A binder for the thioredoxin family protein from Flammeovirgaceae must solve two chemical problems at once. The site considered here combines aromatic side chains in loops, which favor burial away from water, with acidic and basic groups that are costly to bury without polar partners.

Target sequence: MISQLKSTLIIALPLFLLAFYTPKKEVRWLTDYDQAMTKAKQDDKLILLYFSGSDWCKPCIQLKKDVFESQNFKSYAEDKFILVQLDFPRLKKNRLPAQQLKHNESLAEKYNTKGEFPLVVLLDSSEQVIGKTNYKGDGPEAFISALQSYQE

Starting 92-residue minibinder: SLVEFLKAVFNIIYKYDGEKDLLRALKKLEKEVDDEEMKRVVREIRKLIRKKNFDAILKLLKKQVEKTPEKEKKEAKKETKISVFRLIVQFR

Folding the sequences together gives this model.
């Protein structure tokens, strides 16, 4: 009697936890622009380019923590954007393969000519720039509002 | 030639990721060129790197690119932008 109750509670407790453990919204960050453009056309989405210095740019690190890792941003972005990170690490241990760095540099030559970090550029599937924004340190709601303002 | 000079500047910027080594390589280039305007351009680039004045480096290199033959301008303009972008990433 007691062992059956303990076994039932043990089984029910994991099943109960699984019922409450629903996956949170996640977003994928691509590193290949051509792949992103293909998906943007297929899915009728915009492209968000993120120029980052992941190992040296403090406002980039803050933008990632405050905005890109937030559920507010992930929920907003899931249905609207194909996300592309164009990283430029400084540390030798974090160096990108030469082909990936050349890819990122060619996009910076086109869309980030002033060398701003962070810089977020919105493109449509025809490669038209819809908007550009940096991070003002004012959190996910303000950042999302700025992105929405370019889509009106 | 001016085109060969600009290629040497771009290659030095690509090769060296430390400020000391970059400035030393540019000083060596200054000594190797015979043209006084090219020497002046290298001295100014070295000064602007120390000041981290990347906008001024971009303007200086763009001005030099405009003096190149038309057939070489497109590639030189592209290399100028990428080179200045590398300086920003390394030294900002």

All structures and outcomes here were computed, so the predicted effects on binding might not hold in an experiment.

The starting model met the target mainly through its fifth helix. Binder Phe85 and Val89 lay against target Phe88 and Phe117, while binder Lys81 and Arg86 formed salt bridges with target Glu109 and Glu105, respectively. Each candidate was made from, and compared with, the template, meaning the best design up to that point.

## Candidate 1

R86Q underperformed the template in silico by a wide margin. Binder Arg86, in the fifth helix, had paired with target Glu105, and with glutamine the complex could not be modelled reliably. Glutamine is shorter and neutral, so the lost charge pair was the likely cause.

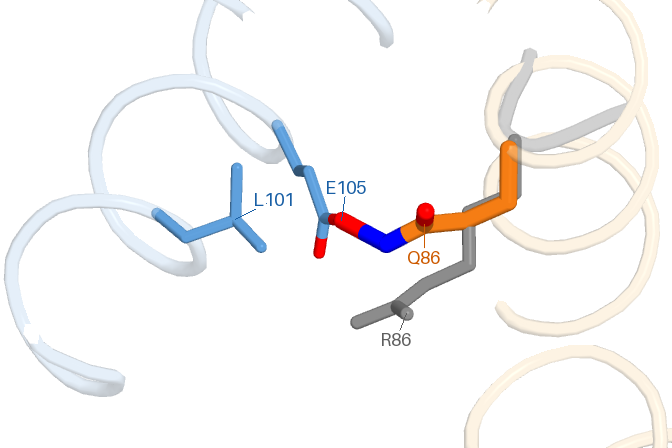
R86Q near target Leu101 and Glu105, with the old side chain gray, the new one orange and target residues blue. Here and below, any dashes link polar atoms that lie close in one sampled model; some don't hold up in repeat predictions, and the text doesn't count them.

## Candidate 2

K81Q/F85W/I88M also underperformed severely in silico, and its placement was uncertain. Binder Lys81 lost the charge that paired with target Glu109. Binder Phe85, nestled among target Phe88, Ala108, Gly115 and Phe117, became a larger ring that may not have fitted. Binder Ile88 had only grazed the target. The three effects could not be separated.

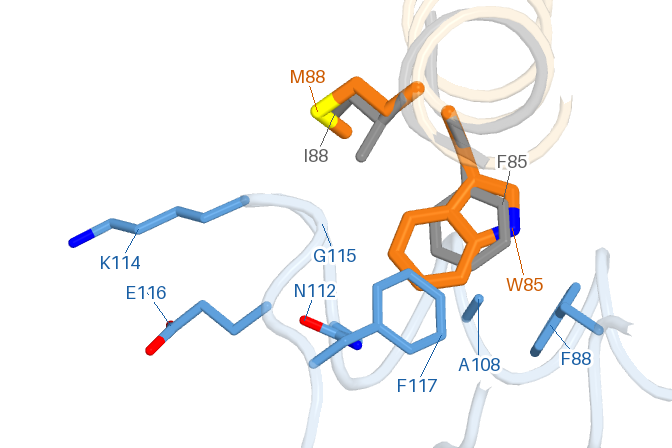
F85W/I88M beside target Phe88, Ala108, Gly115 and Phe117.

## Candidate 3

With D17Q/V89F/Q90D, the design greatly underperformed in silico and had no dependable binding geometry. Binder Asp17, in a loop, had formed a salt bridge with target Arg95, and binder Gln90 had only brushed target Arg90. Phenylalanine may have crowded the space that binder Val89 filled against target Phe88 and Phe117, although that change was not tested alone.

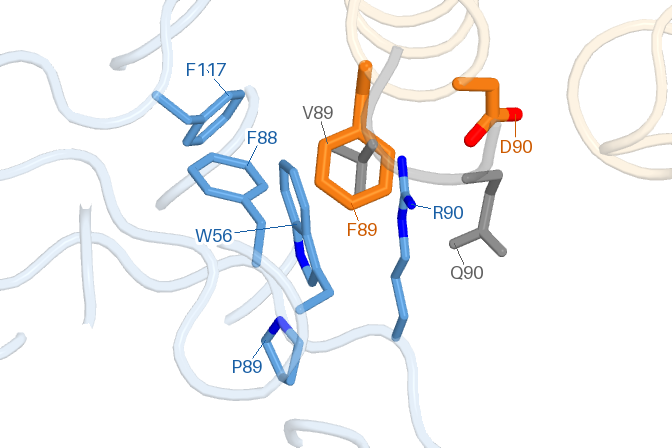
V89F/Q90D near target Phe88, Arg90 and Phe117.

## Candidate 4

D17Y/I82V/R92E produced a large underperformance in silico, with no trustworthy model of the complex. Besides removing the acid at binder position 17, it shortened Ile82, which had rested on target Glu105 and Glu109. It also reversed the charge of the binder's terminal Arg92, which had touched target Trp56 and hydrogen-bonded to the backbone of target Phe117. Any of these could have contributed.

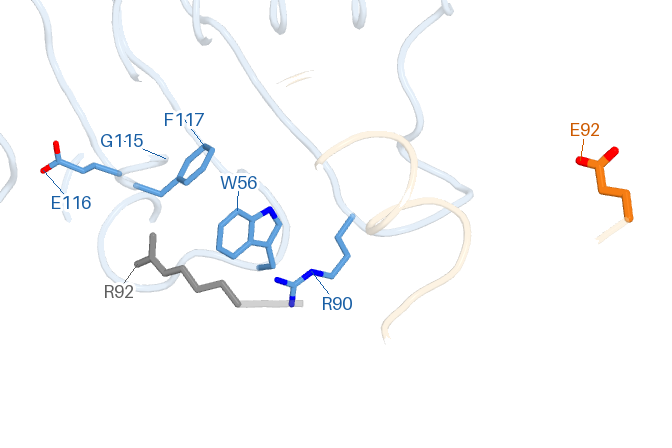
R92E, overlaid on the template's pose, near target Trp56, Arg90 and Phe117.

## Candidate 5

In silico, F85D/V89K/F91G underperformed heavily. Two hydrophobic binder residues facing target Phe88 and Phe117 became charged, and the peripheral Phe91 became glycine, which tends to weaken helices. No reliable arrangement emerged, plausibly because charges lose hydration against a nonpolar surface and gain little in return.

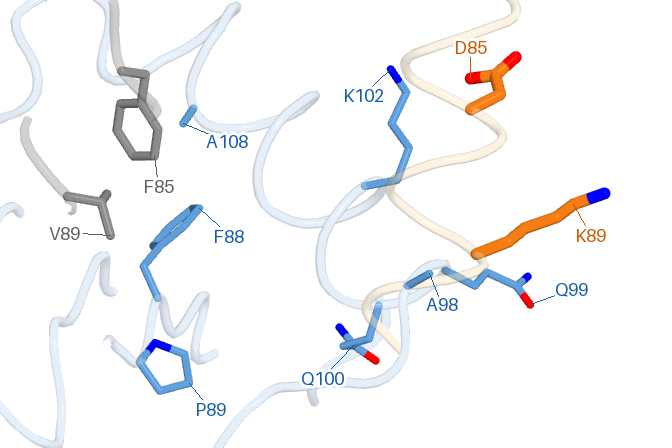
F85D/V89K, overlaid on the template's pose, near target Phe88 and Ala108.

## Candidate 6

R92Q roughly matched the template in silico and was not retained. Binder Gln92 lost arginine's contacts with target Trp56 and Phe117 but kept the backbone hydrogen bond to target Arg90. The long, charged side chain therefore appeared dispensable.

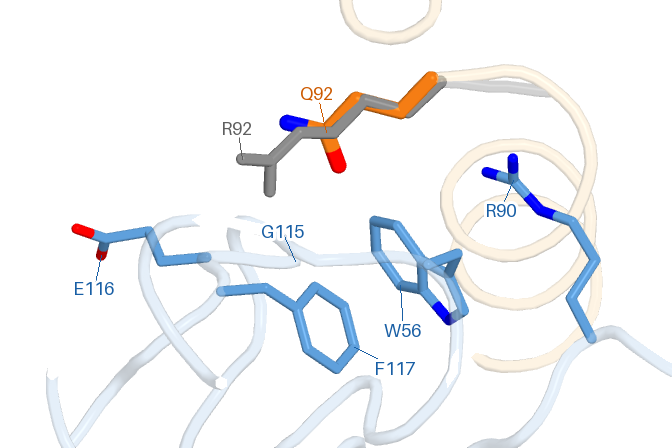
R92Q beside target Trp56, Arg90 and Phe117.

## Candidate 7

The combination K78I/F91K/R92Y markedly underperformed in silico and could not be positioned with confidence. A branched hydrophobe replaced binder Lys78 against target Glu109, a positive charge entered near target Arg90, and a ring replaced binder Arg92 beside target Trp56. Repulsion between the new lysine and that target arginine was one possible, untested cause.

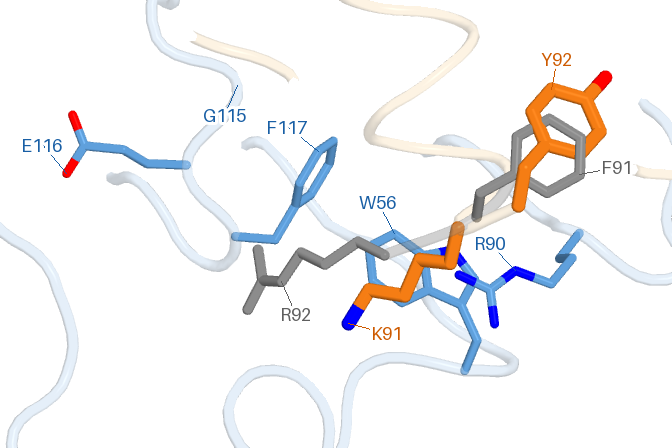
F91K/R92Y, overlaid on the template's pose, near target Trp56, Arg90 and Phe117.

## Candidate 8

I88Y underperformed sharply in silico, leaving the binding mode unresolved. Binder Ile88, on the fifth helix, had made only glancing contact with target Arg90, Lys114 and Gly115, which did little to explain so large an effect. Perhaps a rigid ring had no room beside the target loop.

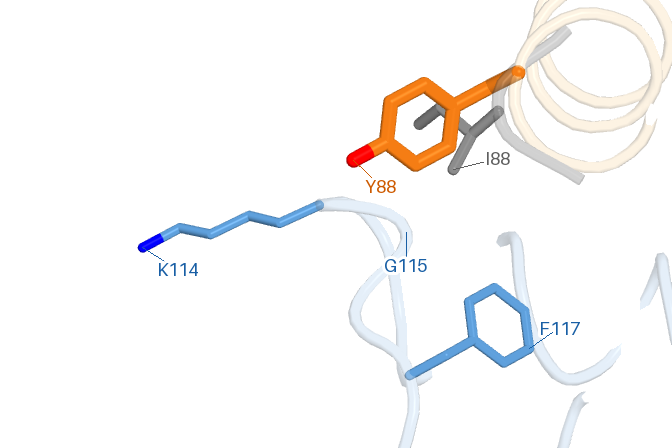
I88Y near target Lys114, Gly115 and Phe117.

## Candidate 9

D17K outperformed the starting design in silico and became the template. The loop's salt bridge to target Arg95 disappeared, and binder Lys17 found no lasting partner. Elsewhere, binder Ile88 gained contact with target Phe117, while binder Lys81 and Ile82 lost theirs with target Glu109. These shifts did not clearly explain the gain, but they showed that the Asp17 salt bridge was not required in the model.

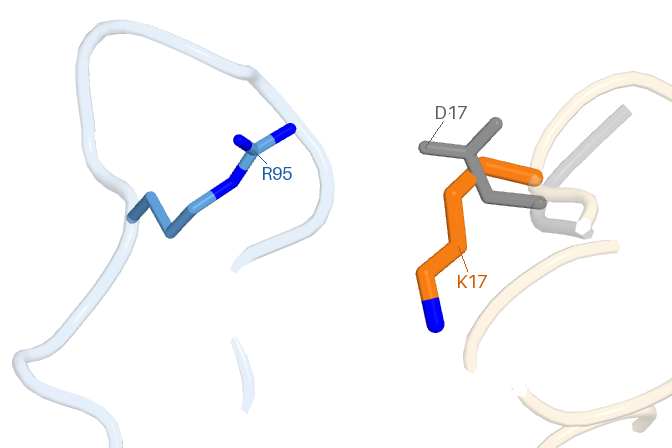
D17K beside target Arg95.

## Candidate 10

K78Y/F91Y/R92Q outperformed the D17K template in silico, and all three changes were carried forward. Binder Tyr78 lay against target Glu109, as lysine had, and binder Tyr91 still only skimmed target Arg90. Binder Gln92 kept the Trp56 contact and the backbone bond to Arg90 on the target, but lost touch with Phe117.

Binder Lys81 and Ile82 regained target Glu109, restoring the salt bridge, while binder Ile88 left target Phe117. Tyrosine, with a broad face and a polar tip, may suit the partly exposed rim. R92Q had made little difference earlier, on a different template, but no single change could be credited.

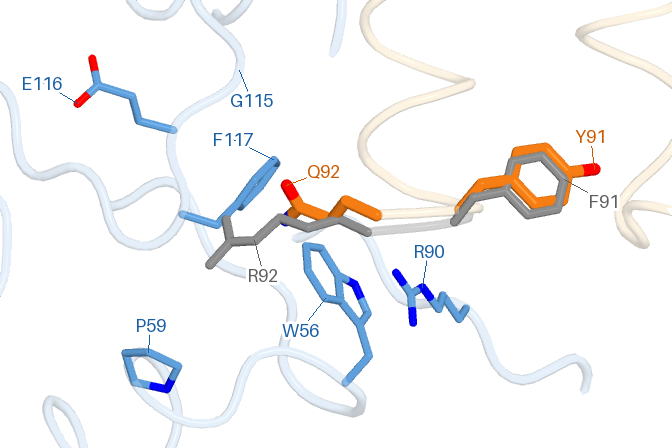
F91Y/R92Q near target Trp56, Arg90 and Phe117.

## Candidate 11

Against the new template, I82P/R86L/I88T underperformed drastically in silico, with no credible placement. Proline probably disrupted the helix where binder Ile82 met the two target glutamates. Leucine could not reproduce the salt bridge from binder Arg86 to target Glu105, and threonine offered target Gly115 less nonpolar surface than binder Ile88 had.

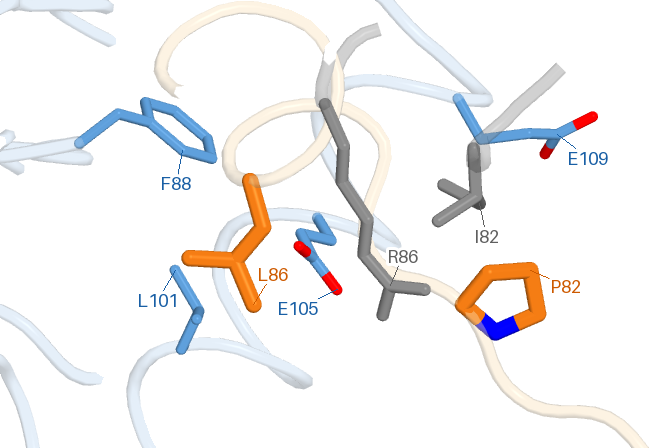
I82P/R86L, overlaid on the template's pose, near target Glu105 and Glu109.

## Candidate 12

Q92S performed on a par with the template in silico, so glutamine stayed. Binder Ser92 no longer reached target Trp56, yet the backbone hydrogen bond to target Arg90 persisted. This again suggested that the terminal side chain contributed little.

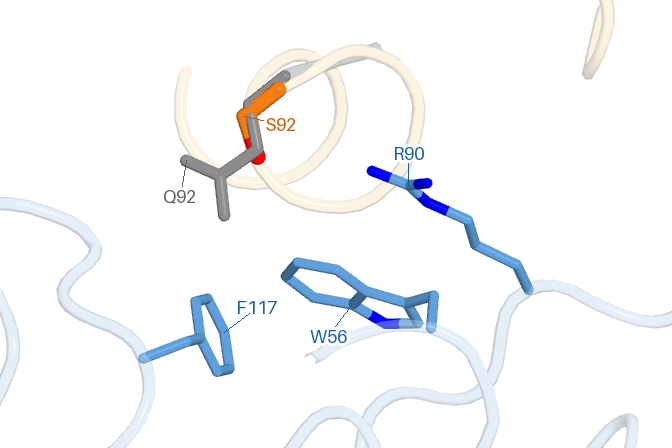
Q92S beside target Trp56, Arg90 and Phe117.

## Candidate 13

A substantial underperformance in silico followed I82N/R86L/Q92W, and the complex was poorly defined. Binder position 82 became polar beside the target glutamates, and position 92 became bulky beside target Trp56. Removing binder Arg86 again eliminated the pairing with target Glu105, which may have sufficed, judging from R86Q.

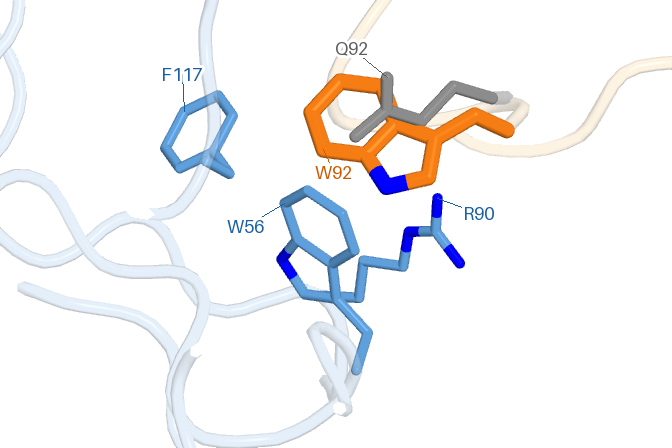
Q92W, overlaid on the template's pose, near target Trp56, Arg90 and Phe117.

## Candidate 14

K81M underperformed the template in silico by a long way. Methionine is similar to lysine in length but uncharged, so the salt bridge to target Glu109 vanished. The binder adopted a different pose, with Met81 against target Phe88 and Glu105. The charge probably helped hold the helix in register, although the D17K model had managed without that bridge.

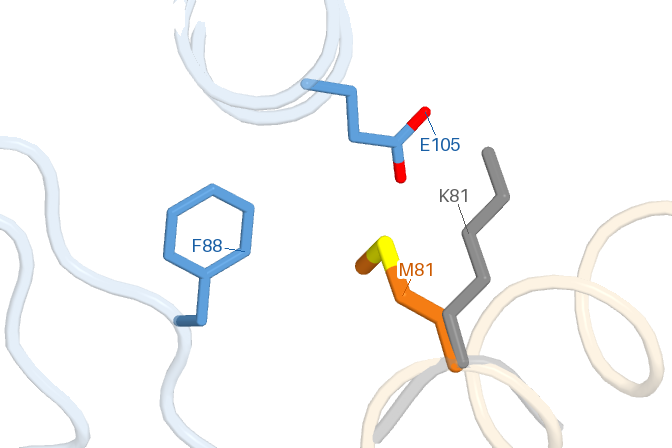
K81M near target Phe88 and Glu105, with the template overlaid on the candidate's pose.

## Candidate 15

I82M/F85E/Q90N strongly underperformed in silico and yielded no reliable complex. Binder Ile82 became more flexible, and binder Gln90, whose hydrogen bond to target Arg90 involved the backbone, was shortened. The likeliest culprit, though not isolated, was the acid replacing binder Phe85 in a largely nonpolar pocket near the target glutamates.

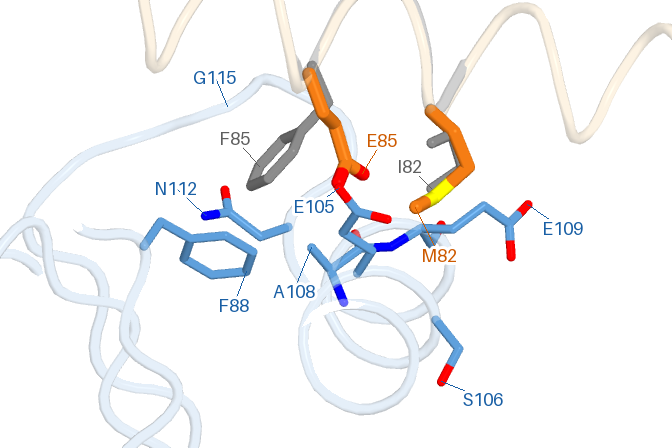
I82M/F85E, overlaid on the template's pose, near target Phe88, Glu105, Ala108 and Glu109.

## The resulting design

The best design, candidate 10, carried D17K/K78Y/F91Y/R92Q. It far outperformed the start in silico, and its interface was predicted with confidence.

Final sequence: SLVEFLKAVFNIIYKYKGEKDLLRALKKLEKEVDDEEMKRVVREIRKLIRKKNFDAILKLLKKQVEKTPEKEKKEAKYETKISVFRLIVQYQ

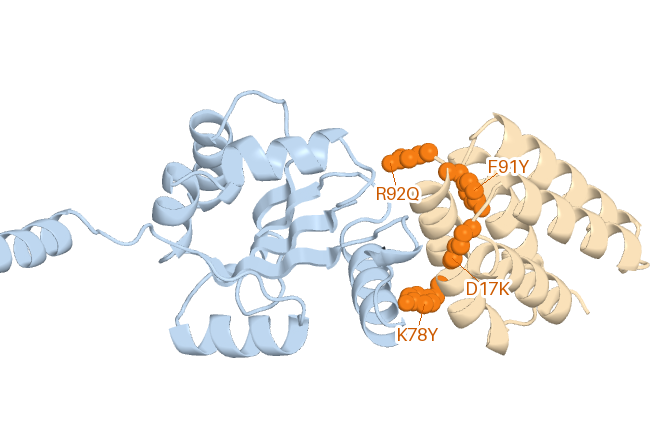
The final complex, with the target pale blue, the binder pale orange and the changed side chains as orange spheres.

The predictions favor a helix with a hydrophobic center and positive charges alongside. Binder Phe85 and Val89 covered target Phe88 and Phe117, binder Ile82 lay across the target glutamates, and binder Lys81 and Arg86 paired with target Glu109 and Glu105. The case for those two charges rests on single changes, whereas positions 82, 85 and 89 were altered only in combinations.

At the binder's edges, the models favor Lys17 over aspartate and accept tyrosine at 78 and 91. Arginine, glutamine or serine served at 92, and positions 89, 90 and 92 made backbone hydrogen bonds to target Arg90. The predictions argue against neutralizing binder position 81 or 86 and against tyrosine at 88. More tentatively, they discourage charge or extra bulk at 85 and 89, and proline within the contact helix.